Our starting design was a 65-residue minibinder that laid its second and third helices across the strands and loops of its target, a DUF4468 domain-containing protein from Flavobacteriaceae. Every structure and outcome here came from a computer prediction, and none was measured at the bench.

The target sequence: MKKIFRTFILTILLFSQVGISQENENWIKGTIFTKTDTISGFIKSNSISNEGIKFKKDLDSSMEFLTPDLIDRFDINDNIYEKVFIKSFGNYGEYKFGKLMLSGMFNLFLTSVKNYSAAQTSIKEIYILNFNDKTIKLSLNAFSKLKDKKKIAKELEGYDELKNIILKKDFDFNVFFDEIQNLNSDKKNGT

The starting binder: SMTPAEKAKQAIRDAGDDPEKLFKASFAQARILDNKKNLTDDEKAAFAVFAEILQLLKEAESESQ

The two are predicted to dock like this:
């Protein structure tokens, strides 16, 4: 009986600590950007999604859910999130928030898309590469089909090293990422 | 008020021969239904119709280049 009681009390204490940690979801200082304004406030740390954020101007203010229709960008924890256009079909697409991973001549964003299905809706992480008024949806891994790689490589006309990295049988996204970073730092050769 | 199935049929009629308009309407409806906690059987059936429309339109685009 004493051993079971001690185990029960210890379990309650562990549950209480977990509950406290989960309820310490914080409003963190952040900044939102519209076309005309920069507004400092607070962003709920676990509300960040490609569809929007929970924002307060002041901690005692009403919460607002801010979407890509309402703001262009938000900054939190030294991370930049910008709205990016994700093409779905024809010219139709939507703006979603993407995390800015690399910036310069090429801007690389990490975001996600939902794929609706009667069997099961899924969420897929994708990269968006913006450069020269082009937007390229990157959904590549080591198992991507050659057809899909060639489609992306066609959009990279003039950037043979990027094309070569994509078209390799053993495509390595880290090598692609590093080459983007190299091109972004080499302004003198990129005119 | 319109049932989910009636909304699905109306969206198809309203799009006419414009596949981008049909895609946009179907995607908006699928999002609404995906965001609901508790779907009726009629709402589940409507979601399946919208999801199938989205899939068929994407497949047709991929073939046309």
């Amino acid at each position: 009986m004493k051993k079971i009681f001690r185990t029960f009390i210890l379990t309650i204490l562990l549950f209480s600590q977990v509950g406290i940690s989960q309820e310490n979801e914080n409003w963190i200082k952040g900044t939102i950007f519209t076309k005309t304004d920069t507004i400092s406030g607070f962003i709920k740390s676990n509300s960040i999604s490609n569809e929007g954020i929970k924002f307060k101007k002041d901690l005692d203010s009403s919460m607002e859910f801010l979407t890509p229709d309402l703001i262009d960008r938000f900054d939190i924890n030294d991370n930049i999130y910008e709205k990016v256009f994700i093409k779905s079909f024809g010219n139709y697409g939507e703006y979603k928030f993407g995390k800015l991973m690399l910036s310069g001549m090429f801007n690389l964003f990490l975001t996600s898309v939902k794929n609706y299905s009667a069997a099961q809706t899924s969420i897929k992480e994708i990269y968006i590469l913006n450069f020269n008024d082009k937007t390229i949806k990157l959904s590549l891994n080591a198992f991507s089909k050659l057809k899909d790689k060639k489609k992306i490589a066609k959009e990279l006309e003039g950037y043979d090293e990027l094309k070569n990295i994509i078209l390799k049988k053993d495509f390595d996204f880290n090598v692609f990422f590093d080459e983007i970073q190299n091109l972004n730092s080499d302004k003198k050769n990129g005119t | 008020s319109m049932t989910p199935a009636e909304k699905a049929k109306q969206a198809i009629r309203d799009a006419g021969d414009d596949p981008e308009k049909l895609f946009k309407a179907s995607f908006a409806q699928a999002r609404i239904l995906d965001n609901k906690k508790n779907l009726t059987d009629d709402e589940k059936a409507a979601f399946a119709v919208f999801a199938e429309i989205l899939q068929l339109l994407k497949e047709a685009e991929s073939e046309s280049q």

At one end of the site, the binder's P19, E20, F23, L57 and E61 gathered around the target's F89, with K24 nearby on the target's Y92. At the other, the binder's F27, A30, D34, F47, A51 and L54 surrounded the target's Y116. The binder's R31 and D34 formed salt bridges to the target's E94 and K114, respectively. Each trial edited the current lead, initially this design, and was compared with it.

Trial 1 combined R31Q and F47P, and scored far below the current lead. The variant could not be placed reliably on the target. Glutamine lacks the charge that paired with the target's E94, while proline removes a ring from the target's Y116 and tends to disrupt helices. Either could have been responsible.

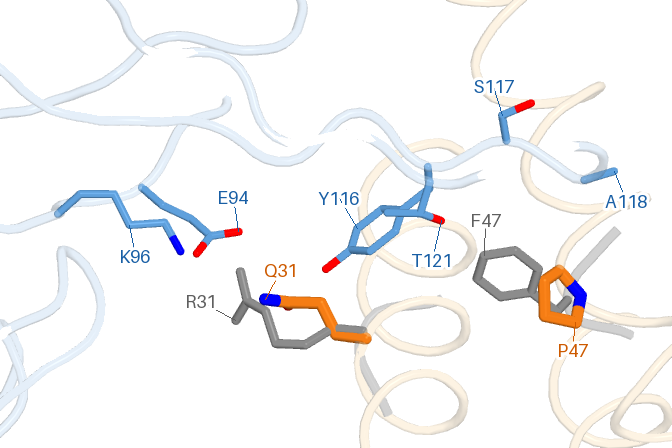
R31Q and F47P overlaid on the earlier pose near the target's E94 and Y116, with old side chains gray, new ones orange and target residues blue. These views use one predicted model apiece and draw its polar contacts as dashes; some don't hold up in repeat predictions, and the text doesn't count them.

In trial 2, F27Y and E61L were predicted to be very harmful. The new tyrosine kept contact with the target's Y116 but lost E94. Leucine still lay against the target's F89, but could not reproduce glutamate's hydrogen bond to the G90 backbone. A new backbone hydrogen bond from the binder's Q65 to the target's K147 evidently did not compensate.

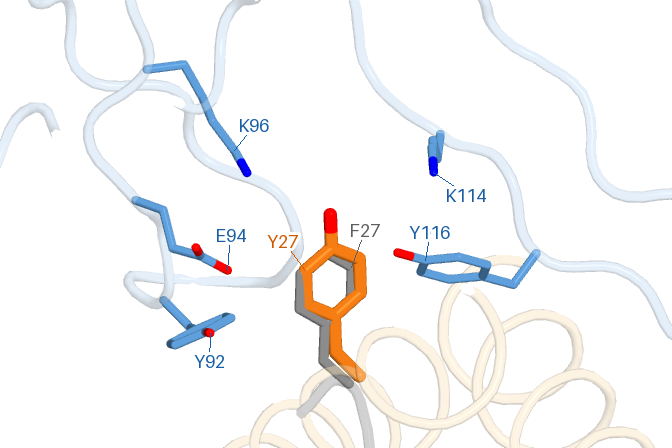
F27Y beside the target's Y92, E94 and Y116.

Trial 3 made P19F, F27Y, D34Q and F47M, and predicted binding was sharply reduced. Most of the packing survived, and the binder's R31 gained a salt bridge to the target's E51. However, neutral Q34 lost the bridge to the target's K114, one plausible cost among these edits.

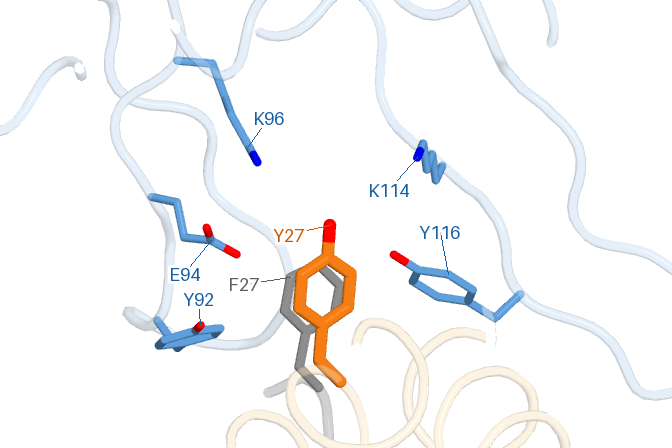
F27Y with the target's E94, K114 and Y116.

P19L, D34N, A51S and E61I, in trial 4, were expected to hurt badly. No dependable binding arrangement emerged. The edits removed the acids that had engaged the target's K114 and G90, and put a polar hydroxyl where alanine had met its Y116, so there were several suspects.

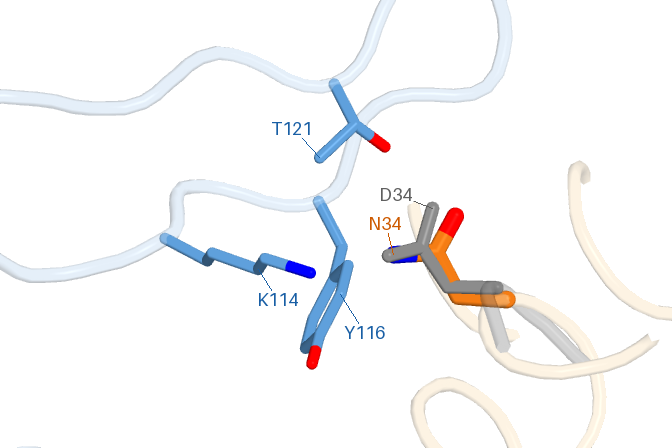
D34N superimposed on the earlier pose, near the target's K114, Y116 and T121.

Trial 5 brought E20D, D34S, K58R and E61D, which were predicted to be strongly deleterious. The binder's position became uncertain. Aspartate keeps glutamate's charge but is one carbon shorter, so positions 20 and 61 may no longer have reached the target's backbone at N91 and G90. Serine also removed the charge facing its K114.

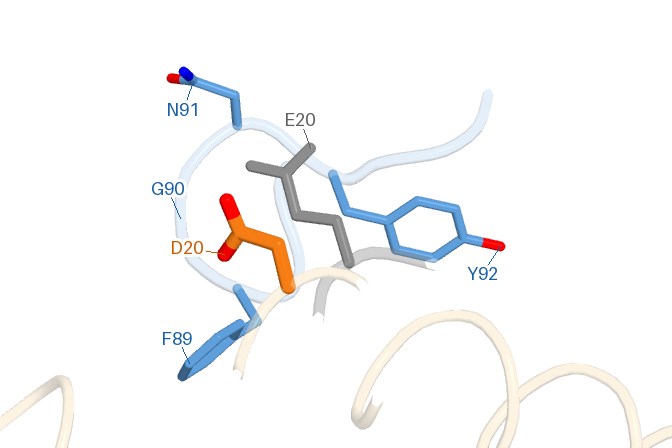
E20D beside the target's F89, G90, N91 and Y92.

With F47Y and L54F, trial 6 scored well below the current lead. Both original side chains had rested on the target's Y116, and both replacements were larger. Crowding was a reasonable guess, though there was no trustworthy structure in which to check it.

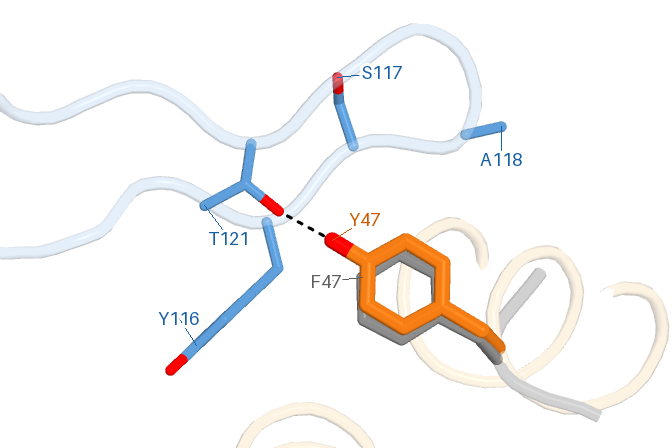
F47Y near the target's Y116, S117, A118 and T121.

Trial 7 joined E20L, K24I, F47Y and L57W, and predicted binding fell steeply. The complex was again unresolved. Leucine could not make the side-chain hydrogen bond to the target's N91, and tryptophan added considerable bulk beside its F89, but the edits could not be judged separately.

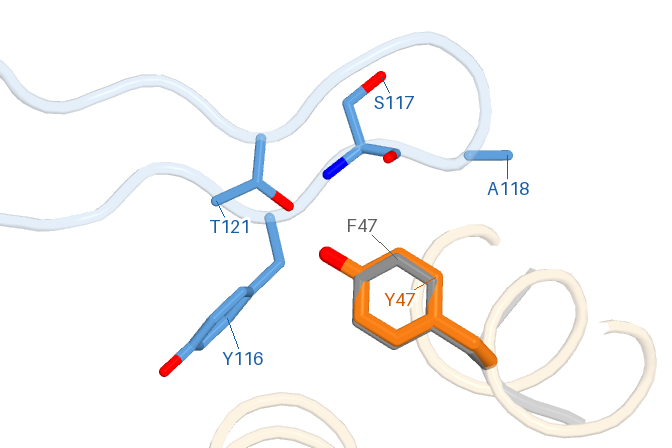
F47Y laid onto the earlier pose, by the target's Y116 and A118.

In trial 8, P19W and F27I were predicted to be beneficial, and this variant became the current lead. Tryptophan met the target's F89, as proline had, but offered a much broader face. Isoleucine kept the target's Y116 and traded E94 for Y92, arguably a better partner for a hydrocarbon. The binder's F47 also gained contact with the target's S117. Both edits were carried forward, and neither could claim the credit alone.

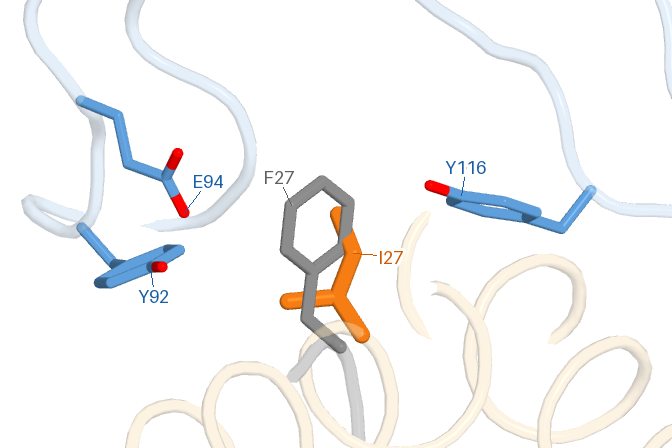
F27I among the target's Y92, E94 and Y116.

F23L and L54F, in trial 9, were predicted to be highly harmful. No convincing fit was found. The binder's F23 had spanned the target's S88, F89 and Y92, and leucine may have covered that patch poorly. L54F simultaneously added bulk at the target's Y116.

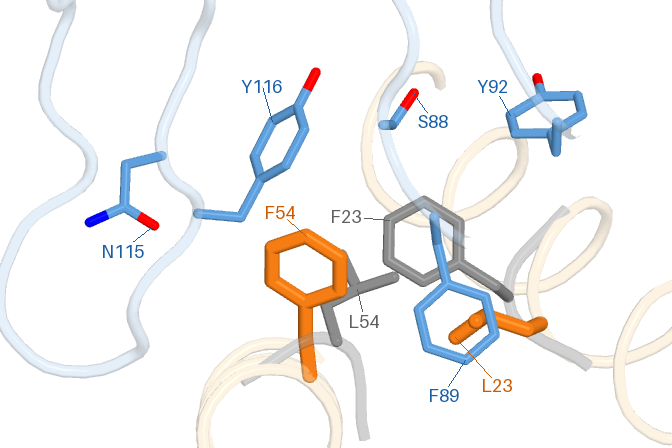
F23L and L54F overlaid on the earlier pose, near the target's F89, Y92 and Y116.

Trial 10 paired F23L with F47Q and scored far below the current lead. The placement was unreliable here too. The pair removed an aromatic ring from each end of the site, and polar glutamine seemed a poor substitute against the target's Y116, S117 and A118.

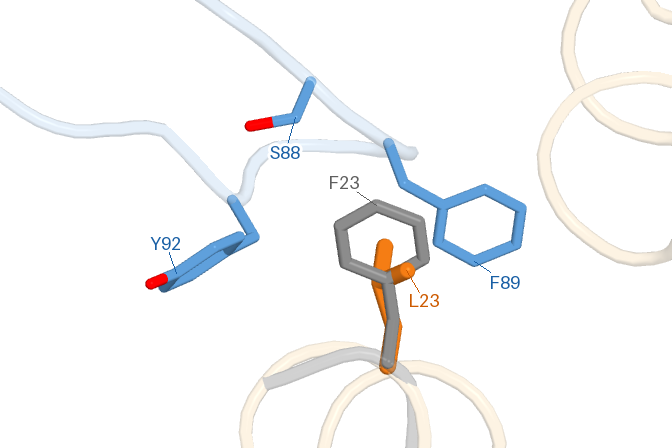
F23L superimposed on the earlier pose, with the target's S88, F89 and Y92.

For trial 11, the edits were F23H and E63D, and they were expected to hurt considerably. Histidine kept phenylalanine's packing partners and added a hydrogen bond to the target's S88, although the binder's F47 slipped away from the target's S117. Position 63 only grazed the target's K147 before and after. I would therefore suspect position 23, where a large nonpolar ring may matter more than an extra hydrogen bond.

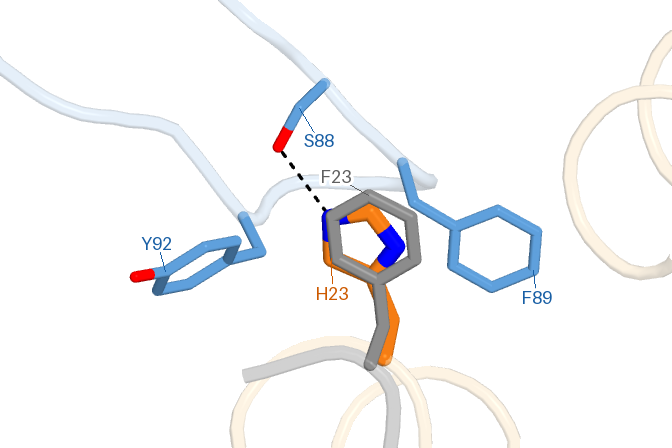
F23H against the target's S88, F89 and Y92.

Trial 12 combined F23L, A30F, K58R and E63L, and predicted binding was greatly reduced. The binder had no well-defined position. Besides losing the ring at 23, it placed a large one where a small alanine had fitted against the target's Y116. Positions 58 and 63 had made only glancing contact.

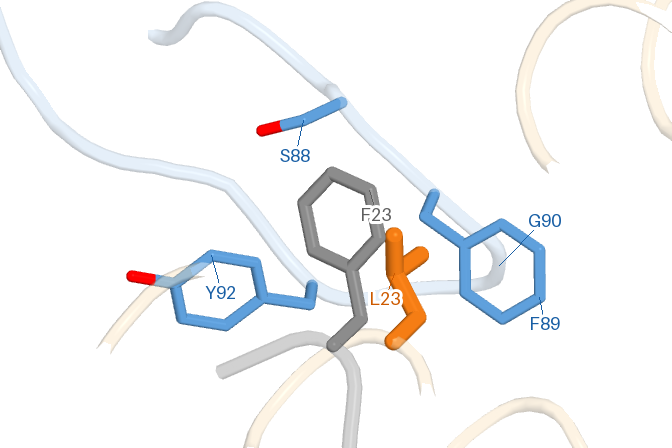
F23L laid onto the earlier pose, beside the target's S88, F89, G90 and Y92.

E20D, L57A, E61R and Q65R made up trial 13 and were predicted to be severely deleterious. The modelled arrangement was too uncertain to interpret. Shortening positions 20 and 57 and reversing the charge at 61 altered much of the rim around the target's F89. Arginine also put a positive charge where Q65 had hydrogen-bonded to the target's K151.

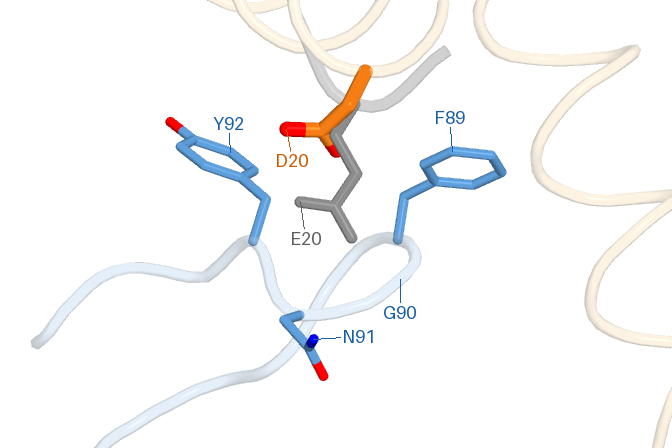
E20D overlaid on the earlier pose, by the target's F89, G90 and N91.

In trial 14, F47M and K58R scored much lower than the current lead. Phenylalanine had touched the target's Y116, S117 and A118, whereas methionine reached only Y116, and the binder's A51 lost that tyrosine. Position 58 stayed marginal. This suggested that a flexible hydrophobic chain could not stand in for the flat ring at 47.

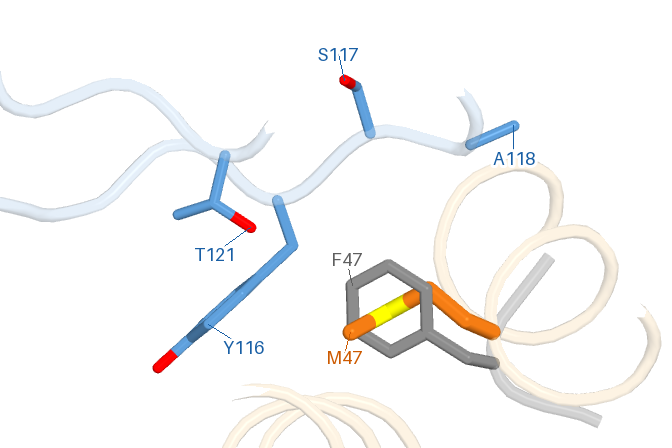
F47M with the target's Y116, S117, A118 and T121.

Trial 15 made F23L, A30L, R31Y and Q65L, a set predicted to be very harmful. No credible complex resulted. The side chains that had bonded to the target's E94 and K151 were gone, along with the ring on its F89, and position 30 had grown. Adding hydrophobic residues elsewhere did not rescue the variant.

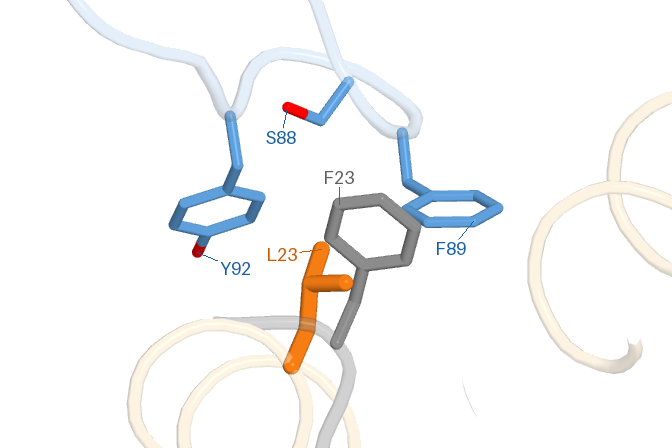
F23L next to the target's S88, F89 and Y92.

With E20L and N35F in trial 16, predicted binding dropped substantially. Leucine touched the target's Y92 but gave up glutamate's contacts with F89, G90 and N91, including the backbone hydrogen bond. Position 35 went from brushing the target's K114 to having no consistent partner. The binder's I27 and F47 also lost packing, suggesting that the disturbance spread along the interface.

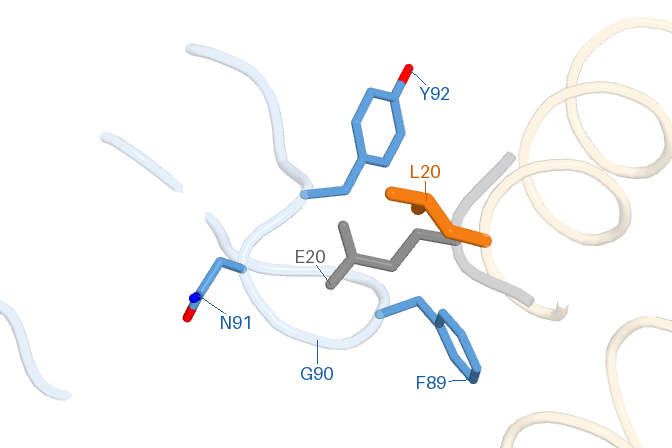
E20L beside the target's F89, G90, N91 and Y92.

Trial 17 introduced K24R, I27H, L54I and S62Y, which were expected to help, and the variant became the current lead. Histidine retained the packing on the target's Y92 and Y116 while adding hydrogen bonds to Y92 and E94, a plausible match for this partly polar patch. Tyrosine kept the backbone hydrogen bond to the target's K147, lay against K147 and D148, and hydrogen-bonded to D148. Arginine stayed on the target's Y92, while I54 drew back from its Y116. The new bonds may explain the gain, but no edit was tested alone.

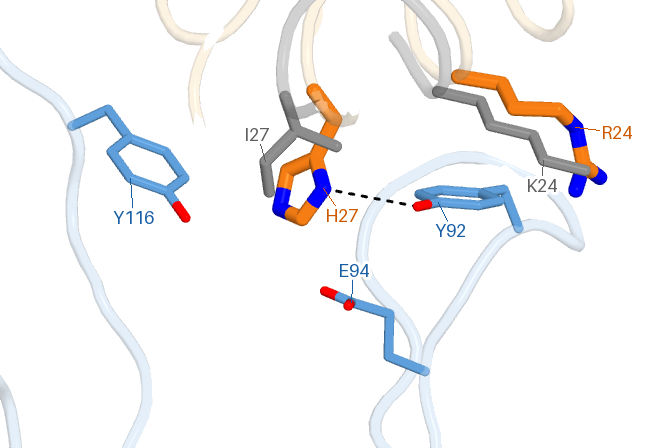
I27H and K24R with the target's Y92, E94 and Y116.

That variant was the best overall, carrying P19W, K24R, F27H, L54I and S62Y relative to the start. It scored far above the starting design, and its interface was predicted with confidence.

The final binder: SMTPAEKAKQAIRDAGDDWEKLFRASHAQARILDNKKNLTDDEKAAFAVFAEIIQLLKEAEYESQ

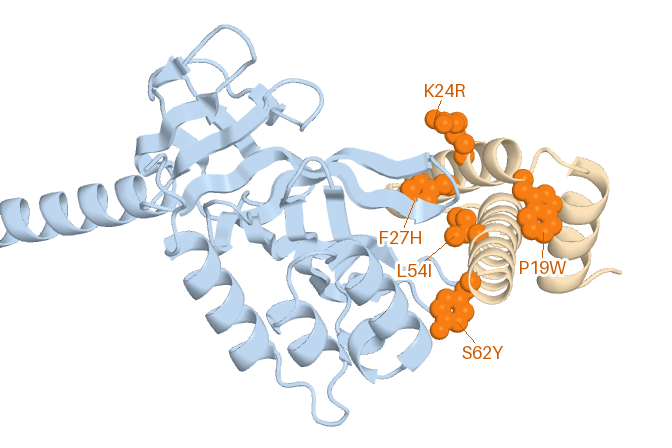
The final complex, with the target pale blue, the binder pale orange and side chains that differ from the start as orange spheres.

So what did this target want? Since the edits always came in groups, the lessons for individual positions were inferences. The predictions favored nonpolar packing around two aromatic anchors, with the binder's W19, F23 and L57 on the target's F89, and the binder's F47, A30 and A51 on the target's Y116. Every variant that replaced either phenylalanine fared much worse, as did those that enlarged A30 or put phenylalanine at 54.

Around those anchors, the predictions favored specific polar partners: full-length glutamates at binder positions 20 and 61 for the target's N91 and G90 backbone, R31 for the target's E94, and D34 for its K114. Position 27, between the target's tyrosines, did better in designs with isoleucine or histidine than with phenylalanine or tyrosine. Long, basic side chains suited position 24, while Y62 and Q65 extended the interface onto the target's helix at K147, D148 and K151. The changes to avoid, by these predictions, were replacing the central phenylalanines, shortening or neutralizing the interface acids, and crowding the target's Y116.